# A minibinder interface on a very-short-patch-repair endonuclease

A phenylalanine on one helix of the target, a very-short-patch-repair endonuclease from the Terrabacteria group, lay amid a cluster of side chains from an 81-residue minibinder. All structures and binding outcomes described here were computed, and none was measured.

Target sequence: MRLILVQAGLPEPELNWTLRTGTGAFVARLDMAWPPHRVAIEYDGRQHADPDQFRRDADRWRAISAEGWTLVRVLAHHLETPHHGIVTPVRRALDQARIR

Starting binder sequence: SAEEIEEIIEYLAEKLEYLIELYKEVKAVYDNGDNVIYVVPLPDGELVVVNPEEMLEILTPAMDDTIDEIEMYSEMLEELQ

Structure prediction before any mutation:
Amino acid sequence: MRLILVQAGLPEPELNWTLRTGTGAFVARLDMAWPPHRVAIEYDGRQHADPDQFRRDADRWRAISAEGWTLVRVLAHHLETPHHGIVTPVRRALDQARIR
Amino acid sequence: SAEEIEEIIEYLAEKLEYLIELYKEVKAVYDNGDNVIYVVPLPDGELVVVNPEEMLEILTPAMDDTIDEIEMYSEMLEELQ
């Protein structure tokens, strides 16, 4: 497990793991998975809106969740400005509680 | 230049569309109670782990700030004409 080092103590993941329902039907192929823990990690490299891709991804994630799995989504950078990403919780609380 | 400002506005509009669709996706995850956790990179490369509710809280100001930037550059473009 290289992508999420901050979750130290996780065992070596299975790569390209096939998730199936209890009856054997295909659900998804997971990039990195820990089947005994029902955890998967996937990187989202999207940089542009693609409503069809967002819908397909949401359907996929719901299907994974329906099998009792937890999906960790690693987003691409630049969702936040440096201002929001570094101090967002504190800054937002100050802005909401005070005029500035 | 006006051309550079137009390119910035186009970029920001694309960013706003992305943020709006991502917000809808996260909102659905939150409403459905799906087991999804988000890892969001900071500009310095550090990662933040957030649940769907916290993700919505991040996206709201990100969309608002993007709208404000579009308005700012649009006013600048009008002043050049």

That phenylalanine, the target's Phe54, met Tyr18, Glu21, Leu22 and Glu25 of the binder's first helix. A binder strand paired through its backbone with the target strand spanning Leu71 to Leu75, and a second helix followed. All mutations were in the binder, and each design was built on and compared with the baseline, the best design up to that point.

## The strand edge and the first helix

With valine in place of Pro41 and arginine in place of Met55, the binder was predicted to grip far more loosely than the baseline. Pro41 had rested against the target's Leu75 and His77, while Met55, in the second helix, grazed its Leu75 and Leu79. No reliable complex emerged, so neither mutation could be singled out.

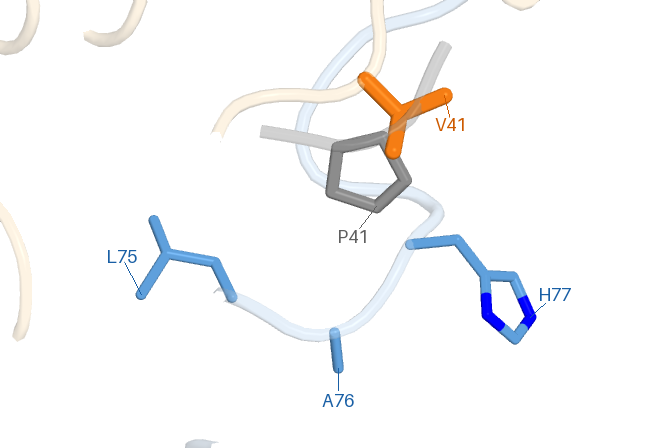
Valine (orange) in place of Pro41 (gray), overlaid on the earlier pose, with target Leu75, Ala76 and His77 (blue). Throughout, dashed lines are the polar contacts of just the one model drawn; the text follows the consensus of the predictions, so the two can differ.

Histidine in place of Glu25, serine in place of Asn32 and asparagine in place of Asp34 left the predicted advantage overwhelmingly with the baseline. Glu25 had formed a salt bridge with the target's Arg46, and the two loop-side residues had touched its Arg62. Removing two negative charges near arginines may explain why the binder could not be placed with confidence.

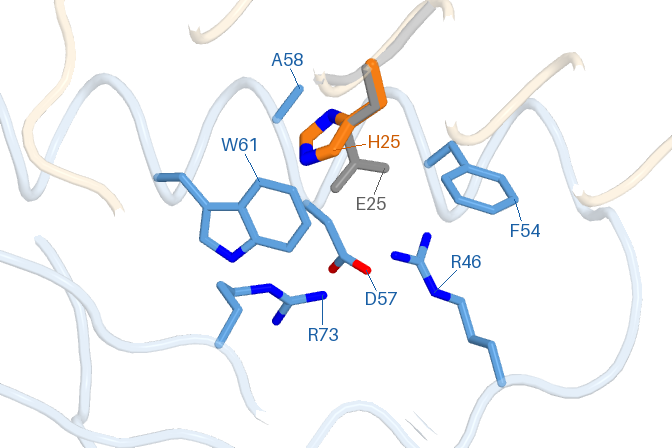
Histidine in place of Glu25, overlaid on the earlier pose, with target Arg46, Phe54 and Trp61.

Binding was evaluated for phenylalanine in place of Tyr18, isoleucine in place of Glu25 and lysine in place of Asp34, which together hurt it severely in the prediction. Tyr18 had lain against the target's Arg46, His48, Ala49 and Phe54. Its hydroxyl and the salt-bridging acid were gone, and a positive charge replaced a negative one that had bordered the target's Arg62. The binding mode became uncertain.

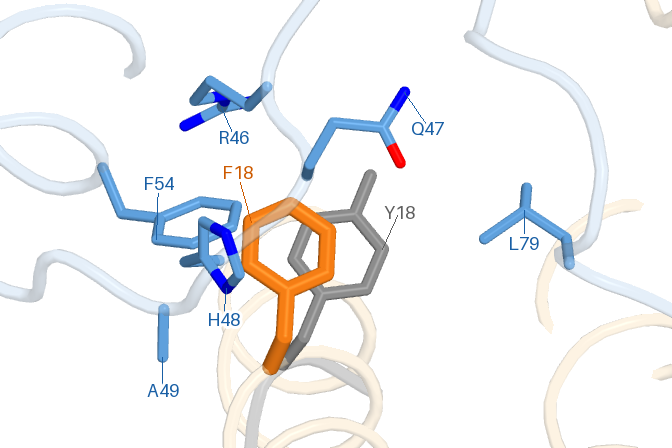
Phenylalanine in place of Tyr18, overlaid on the earlier pose, with target Arg46, His48 and Phe54.

## The second helix and the strand's surroundings

Given glycine in place of Asp65, the binder was expected to hold about as tightly as the baseline, which was kept. Neither residue at this second-helix position made a lasting target contact.

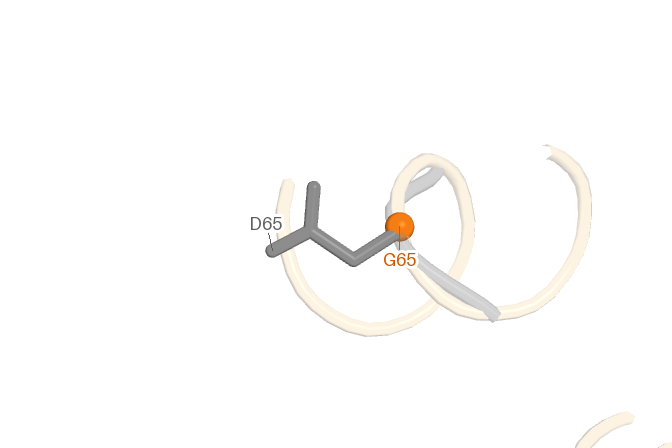
Glycine in place of Asp65, with the old binder overlaid on the new pose and no target residue nearby.

Glutamine in place of Tyr38 with threonine in place of Pro41 gave the baseline a large predicted advantage. The old strand residues had met the target's Arg73, Leu75 and His77. Exchanging both rings for polar side chains may have weakened that packing, but there was no dependable complex to inspect.

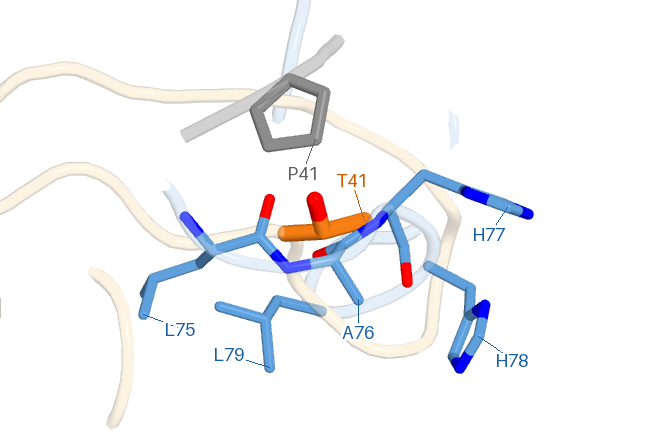
Threonine in place of Pro41, overlaid on the earlier pose, with target Leu75, His77 and Leu79.

Serine in place of Asn35, threonine in place of Ala62 and serine in place of Asp65 neither helped nor hurt predicted binding. In the loop, Ser35 kept the backbone-mediated bonds to the target's Ser65 and Leu71 and added a hydrogen bond to its Thr70. Binder Thr62 reached the target's Leu79 and Val90, while position 65 stayed clear. The added contacts brought no evident gain, and the baseline stood.

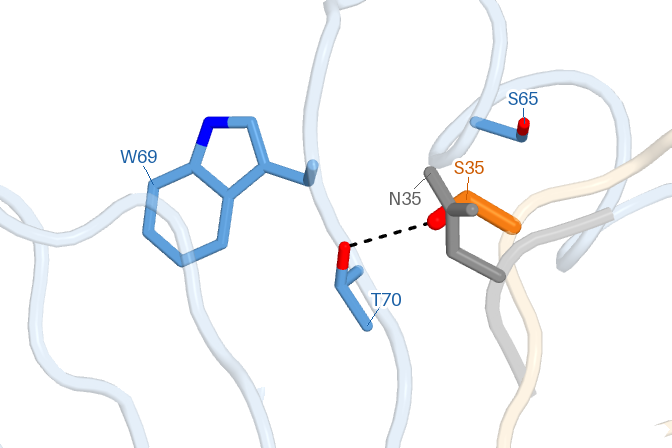
Serine in place of Asn35, with target Ser65, Trp69 and Thr70.

Once it carried isoleucine in place of Glu25, methionine in place of Val36 and tyrosine in place of Ala62, the binder was predicted to grip much more weakly. No trustworthy pose was found. Val36 and Ala62 had only brushed the target, so loss of the salt bridge to its Arg46 was again a suspect, although the added bulk could also have interfered.

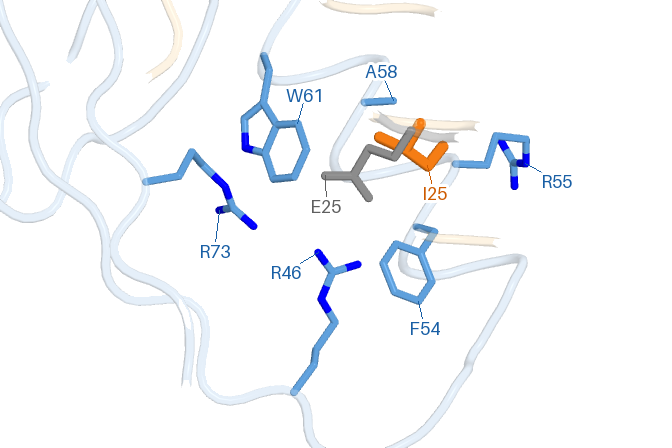
Isoleucine in place of Glu25, overlaid on the earlier pose, with target Arg46, Phe54 and Trp61.

Lysine in place of Glu17 produced a predicted tie and was not retained. Both first-helix side chains merely skimmed the target's Ala49, suggesting that charge mattered little here. Binder Ile58 gained contact with the target's Leu79, to no apparent benefit.

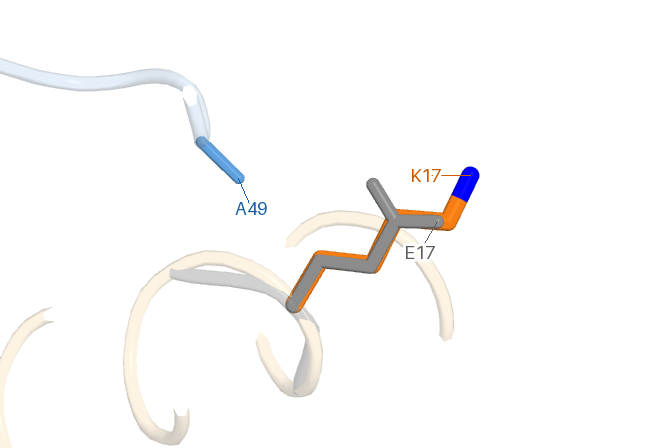
Lysine in place of Glu17, with the old binder overlaid on the new pose, beside target Ala49.

## The ends of the strand and the flanking helices

Binding was computed for isoleucine in place of Val36, which improved it. Valine had made only glancing contact with the target's Leu71 and Arg73, whereas isoleucine reached its Trp61. The extra carbon probably covered more of that aromatic ring while preserving the branched shape that suits strands. Binder Leu59 also met the target's Leu79. This design became the baseline.

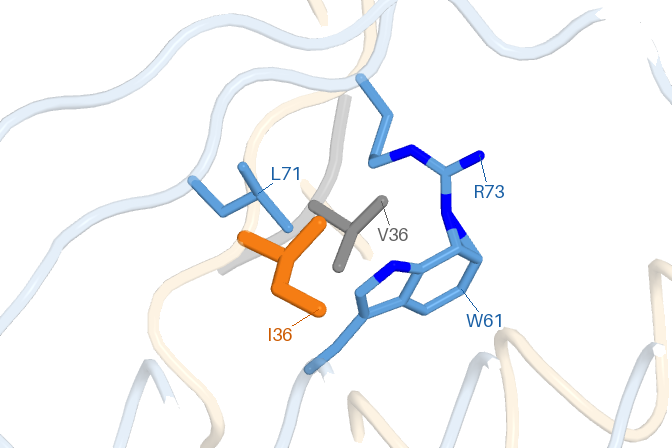
Isoleucine in place of Val36, with target Trp61, Leu71 and Arg73.

With glutamate in place of Leu19, glutamate in place of Asp34 and phenylalanine in place of Glu75, the modelled grip was looser than the baseline's. Glu34 still touched the target's Arg62 and Ser65, and Phe75 made no persistent contact. The binder shifted, however, and its Tyr18, Val40 and Glu69 lost interactions with the target's Arg46, Leu79 and Thr81, respectively. A charge at position 19, beside the target's nonpolar Leu79, may have contributed.

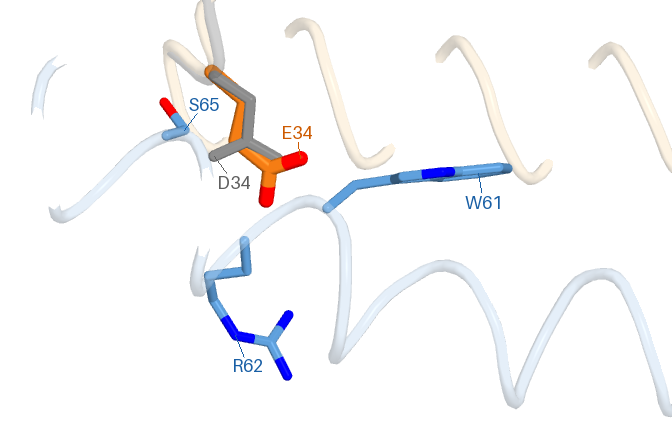
Glutamate in place of Asp34, with the old binder overlaid on the new pose, near target Arg62 and Ser65.

Against asparagine in place of Tyr18, phenylalanine in place of Val39 and arginine in place of Ala62, the baseline held a wide predicted lead. Tyr18 had spanned the target's Arg46 to His48, Phe54 and His77, a surface that asparagine was probably too small to cover. Val39 had sat within the strand pairing against the target's Val74, where a ring might not fit. The complex could not be modelled reliably.

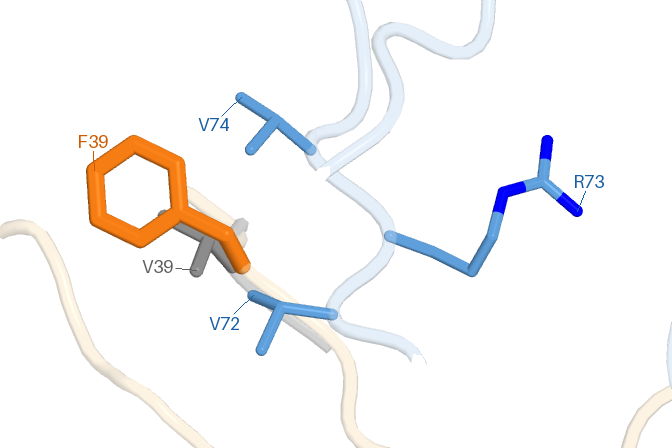
Phenylalanine in place of Val39, overlaid on the earlier pose, with target Val72, Arg73 and Val74.

Methionine in place of Glu79 left computed binding essentially unchanged and was set aside. Near the end of the binder's second helix, neither side chain engaged the target consistently.

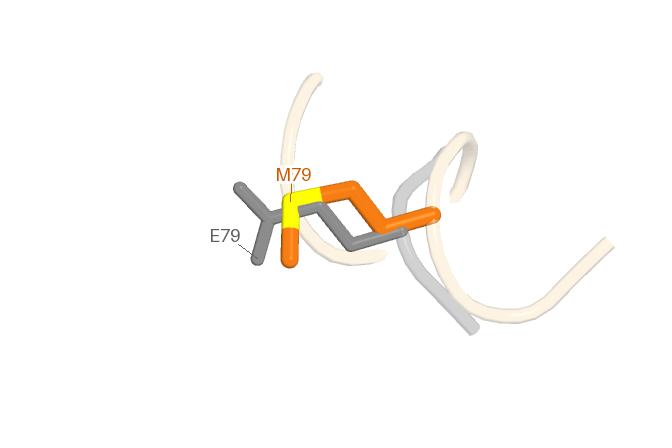
Methionine in place of Glu79, with the old binder overlaid on the new pose and no target residue nearby.

Carrying isoleucine in place of Pro41 and asparagine in place of Tyr73, the binder was expected to hold far less tightly. Ile41 formed backbone hydrogen bonds with the target's Leu75 and His77 and touched its Ala76, while position 73 had no stable contact before or after. Yet the binder moved, its Val40 and Leu59 left the target's Leu79, and its Glu69 lost the bond to target Thr81. Extending the strand pairing may have disturbed the neighboring fit.

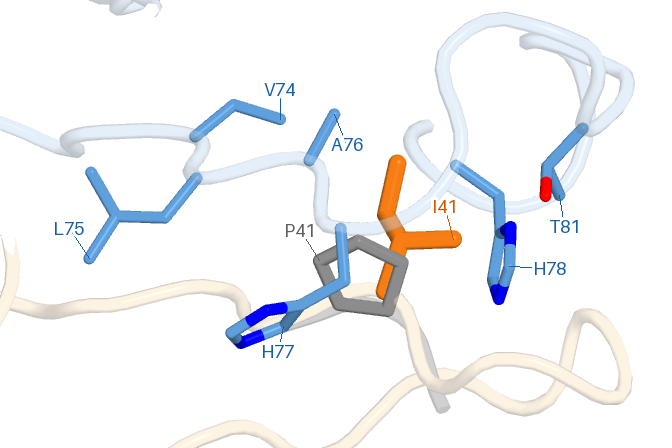
Isoleucine in place of Pro41, with the old binder overlaid on the new pose, near target Leu75, Ala76 and His77.

Histidine in place of Lys15 with arginine in place of Leu42 took the predicted advantage and became the baseline. Lys15 had hydrogen-bonded to the backbone of the target's Glu80, and His15 bonded to that of its Leu79 instead. Position 42 still only grazed the target's His78. Binder Tyr11 gained contact with target Pro82, and binder Leu12 and Thr66 with target Thr81. The pair appeared to seat both helices closer to this loop.

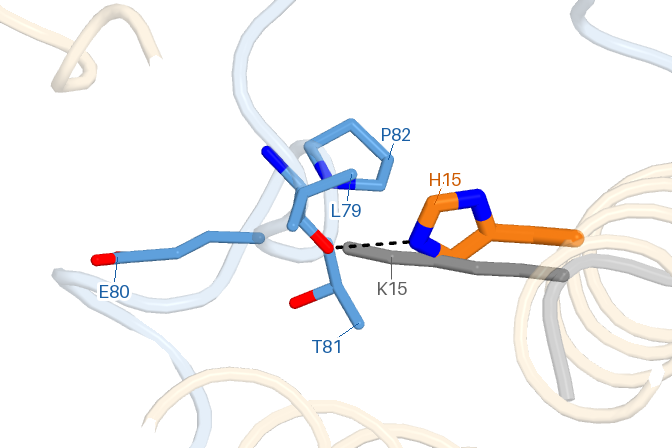
Histidine in place of Lys15, with target Leu79, Glu80, Thr81 and Pro82.

Binding was assessed for leucine in place of Pro43 and phenylalanine in place of Tyr73, which lowered it in the prediction. Pro43, just beyond the strand, had rested on the target's His78 and Glu80. Leucine kept the first contact and traded the second for a backbone hydrogen bond. Phe73 met the target's Val87 more fully, and binder Arg42 gained a salt bridge to its Glu80. These contacts did not explain the decline, and the baseline remained.

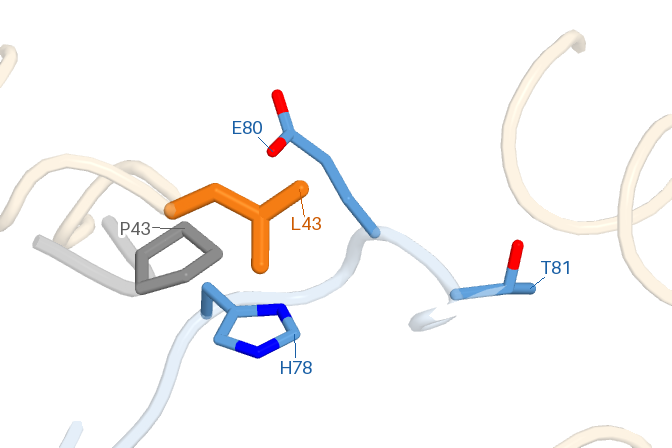
Leucine in place of Pro43, with target His78, Glu80 and Thr81.

## The aromatic patch and its borders

With phenylalanine in place of Leu22, phenylalanine in place of Tyr38 and valine in place of Met72, the binder was predicted to grip more tightly. Phe22 added the target's Leu75 to the existing contact with its Phe54, and Phe38 added its Trp61 to Arg73. Val72, like methionine, met the target's Val87 and Arg91. Binder Val29 also reached target Trp61. Fuller nonpolar packing was a plausible cause, though no mutation was isolated, and all three entered the baseline.

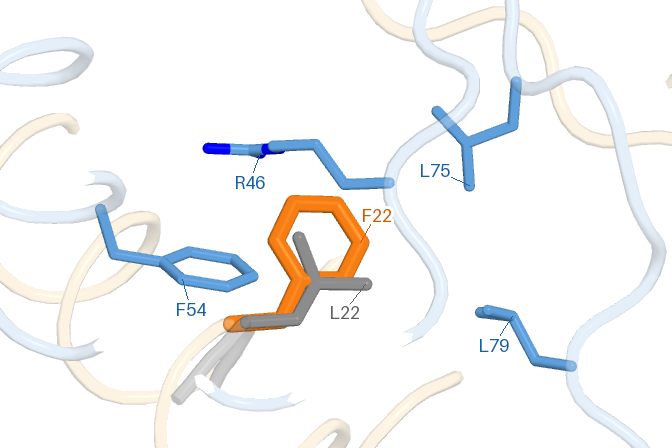
Phenylalanine in place of Leu22, with target Arg46, Phe54, Leu75 and Leu79.

Arginine in place of Ala28 tied with the baseline in predicted binding and was not adopted. The longer first-helix side chain formed a salt bridge with the target's Asp59, where alanine had made no regular contact, and binder Asp34 formed another with target Arg62. Tyr18, however, lost its hydrogen bond to the backbone of the target's Arg46, perhaps offsetting these gains.

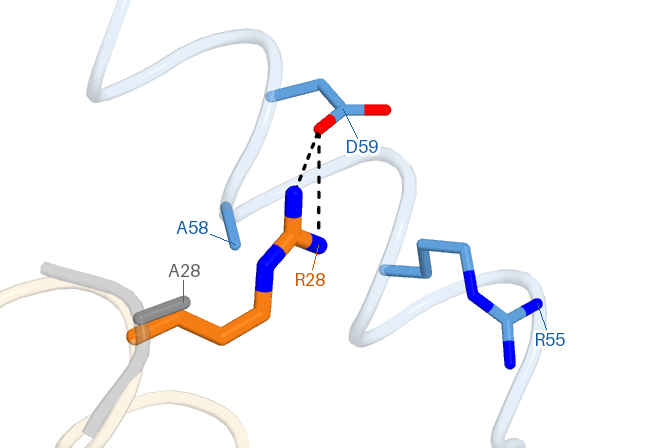
Arginine in place of Ala28, with target Arg55, Ala58 and Asp59.

Leucine in place of Ile37, leucine in place of Pro43 and asparagine in place of Asp65 together hurt modelled binding. Leu37 preserved the strand pairing but lost contact with the target's Thr70, and position 65 no longer brushed its His84. Leu43 again added a backbone bond to target Glu80, while binder Tyr18 lost its bond to target Arg46. Both designs containing Leu43 fell behind, hinting that proline's rigidity was useful.

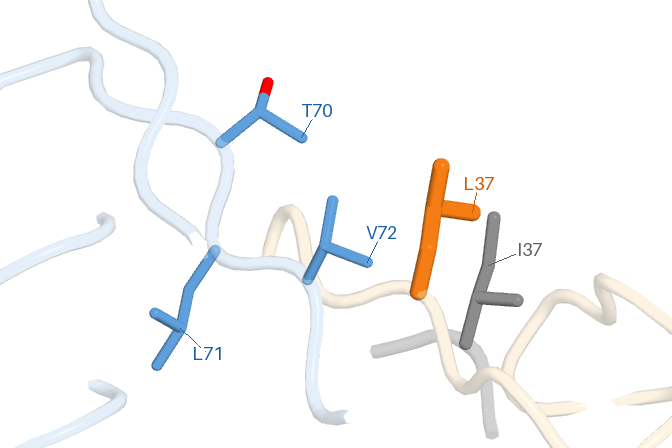
Leucine in place of Ile37, with target Thr70, Leu71 and Val72.

Given leucine in place of Tyr18 and threonine in place of Glu75, the binder was expected to grip far more loosely. Leucine could not reproduce tyrosine's hydrogen bond to the target's Arg46 backbone, and offered less surface to its Gln47, His48, Phe54 and Leu79. Threonine could not form the salt bridge that Glu75 had made with the target's Arg98. No credible pose remained to separate the two effects.

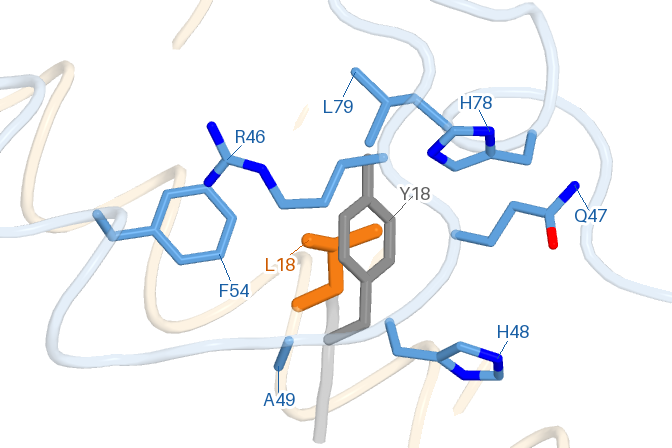
Leucine in place of Tyr18, overlaid on the earlier pose, with target Arg46, His48, Phe54 and Leu79.

## The whole interface

The best design carried His15, Phe22, Ile36, Phe38, Arg42 and Val72. It was predicted to bind far better than the starting binder, with a confidently modelled interface.

Final binder sequence: SAEEIEEIIEYLAEHLEYLIEFYKEVKAVYDNGDNIIFVVPRPDGELVVVNPEEMLEILTPAMDDTIDEIEVYSEMLEELQ

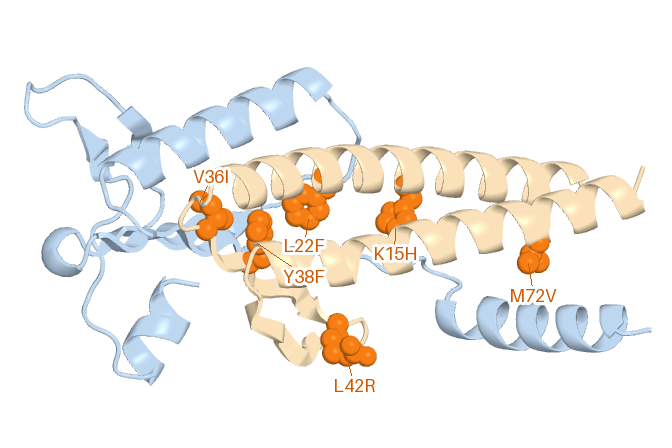
The final complex, with the target in pale blue, the binder in pale orange and the changed side chains as orange spheres.

The predictions favored a binder strand paired with the target's Leu71 to Leu75, with branched side chains at Ile37 and Val39. They favored nonpolar cover over the target's Phe54, Trp61 and Leu75, supplied by Phe22, Ile36 and Phe38, of which only Ile36 was tested alone. Near the target's Arg46, they favored tyrosine at binder position 18, with both a ring and a hydroxyl, and glutamate at 25. His15 provided a hydrogen bond to the target's Leu79 backbone, while second-helix Glu69, Glu71 and Glu75 met its Thr81, Arg91 and Arg98.

The predictions argued against replacing binder Tyr18, Glu25, Pro41 or Pro43, although each was only changed alongside other residues. Single mutations at binder positions 17, 28, 65 and 79 made little computed difference, and an added hydrogen bond or salt bridge was no assurance of stronger predicted binding when established contacts were lost.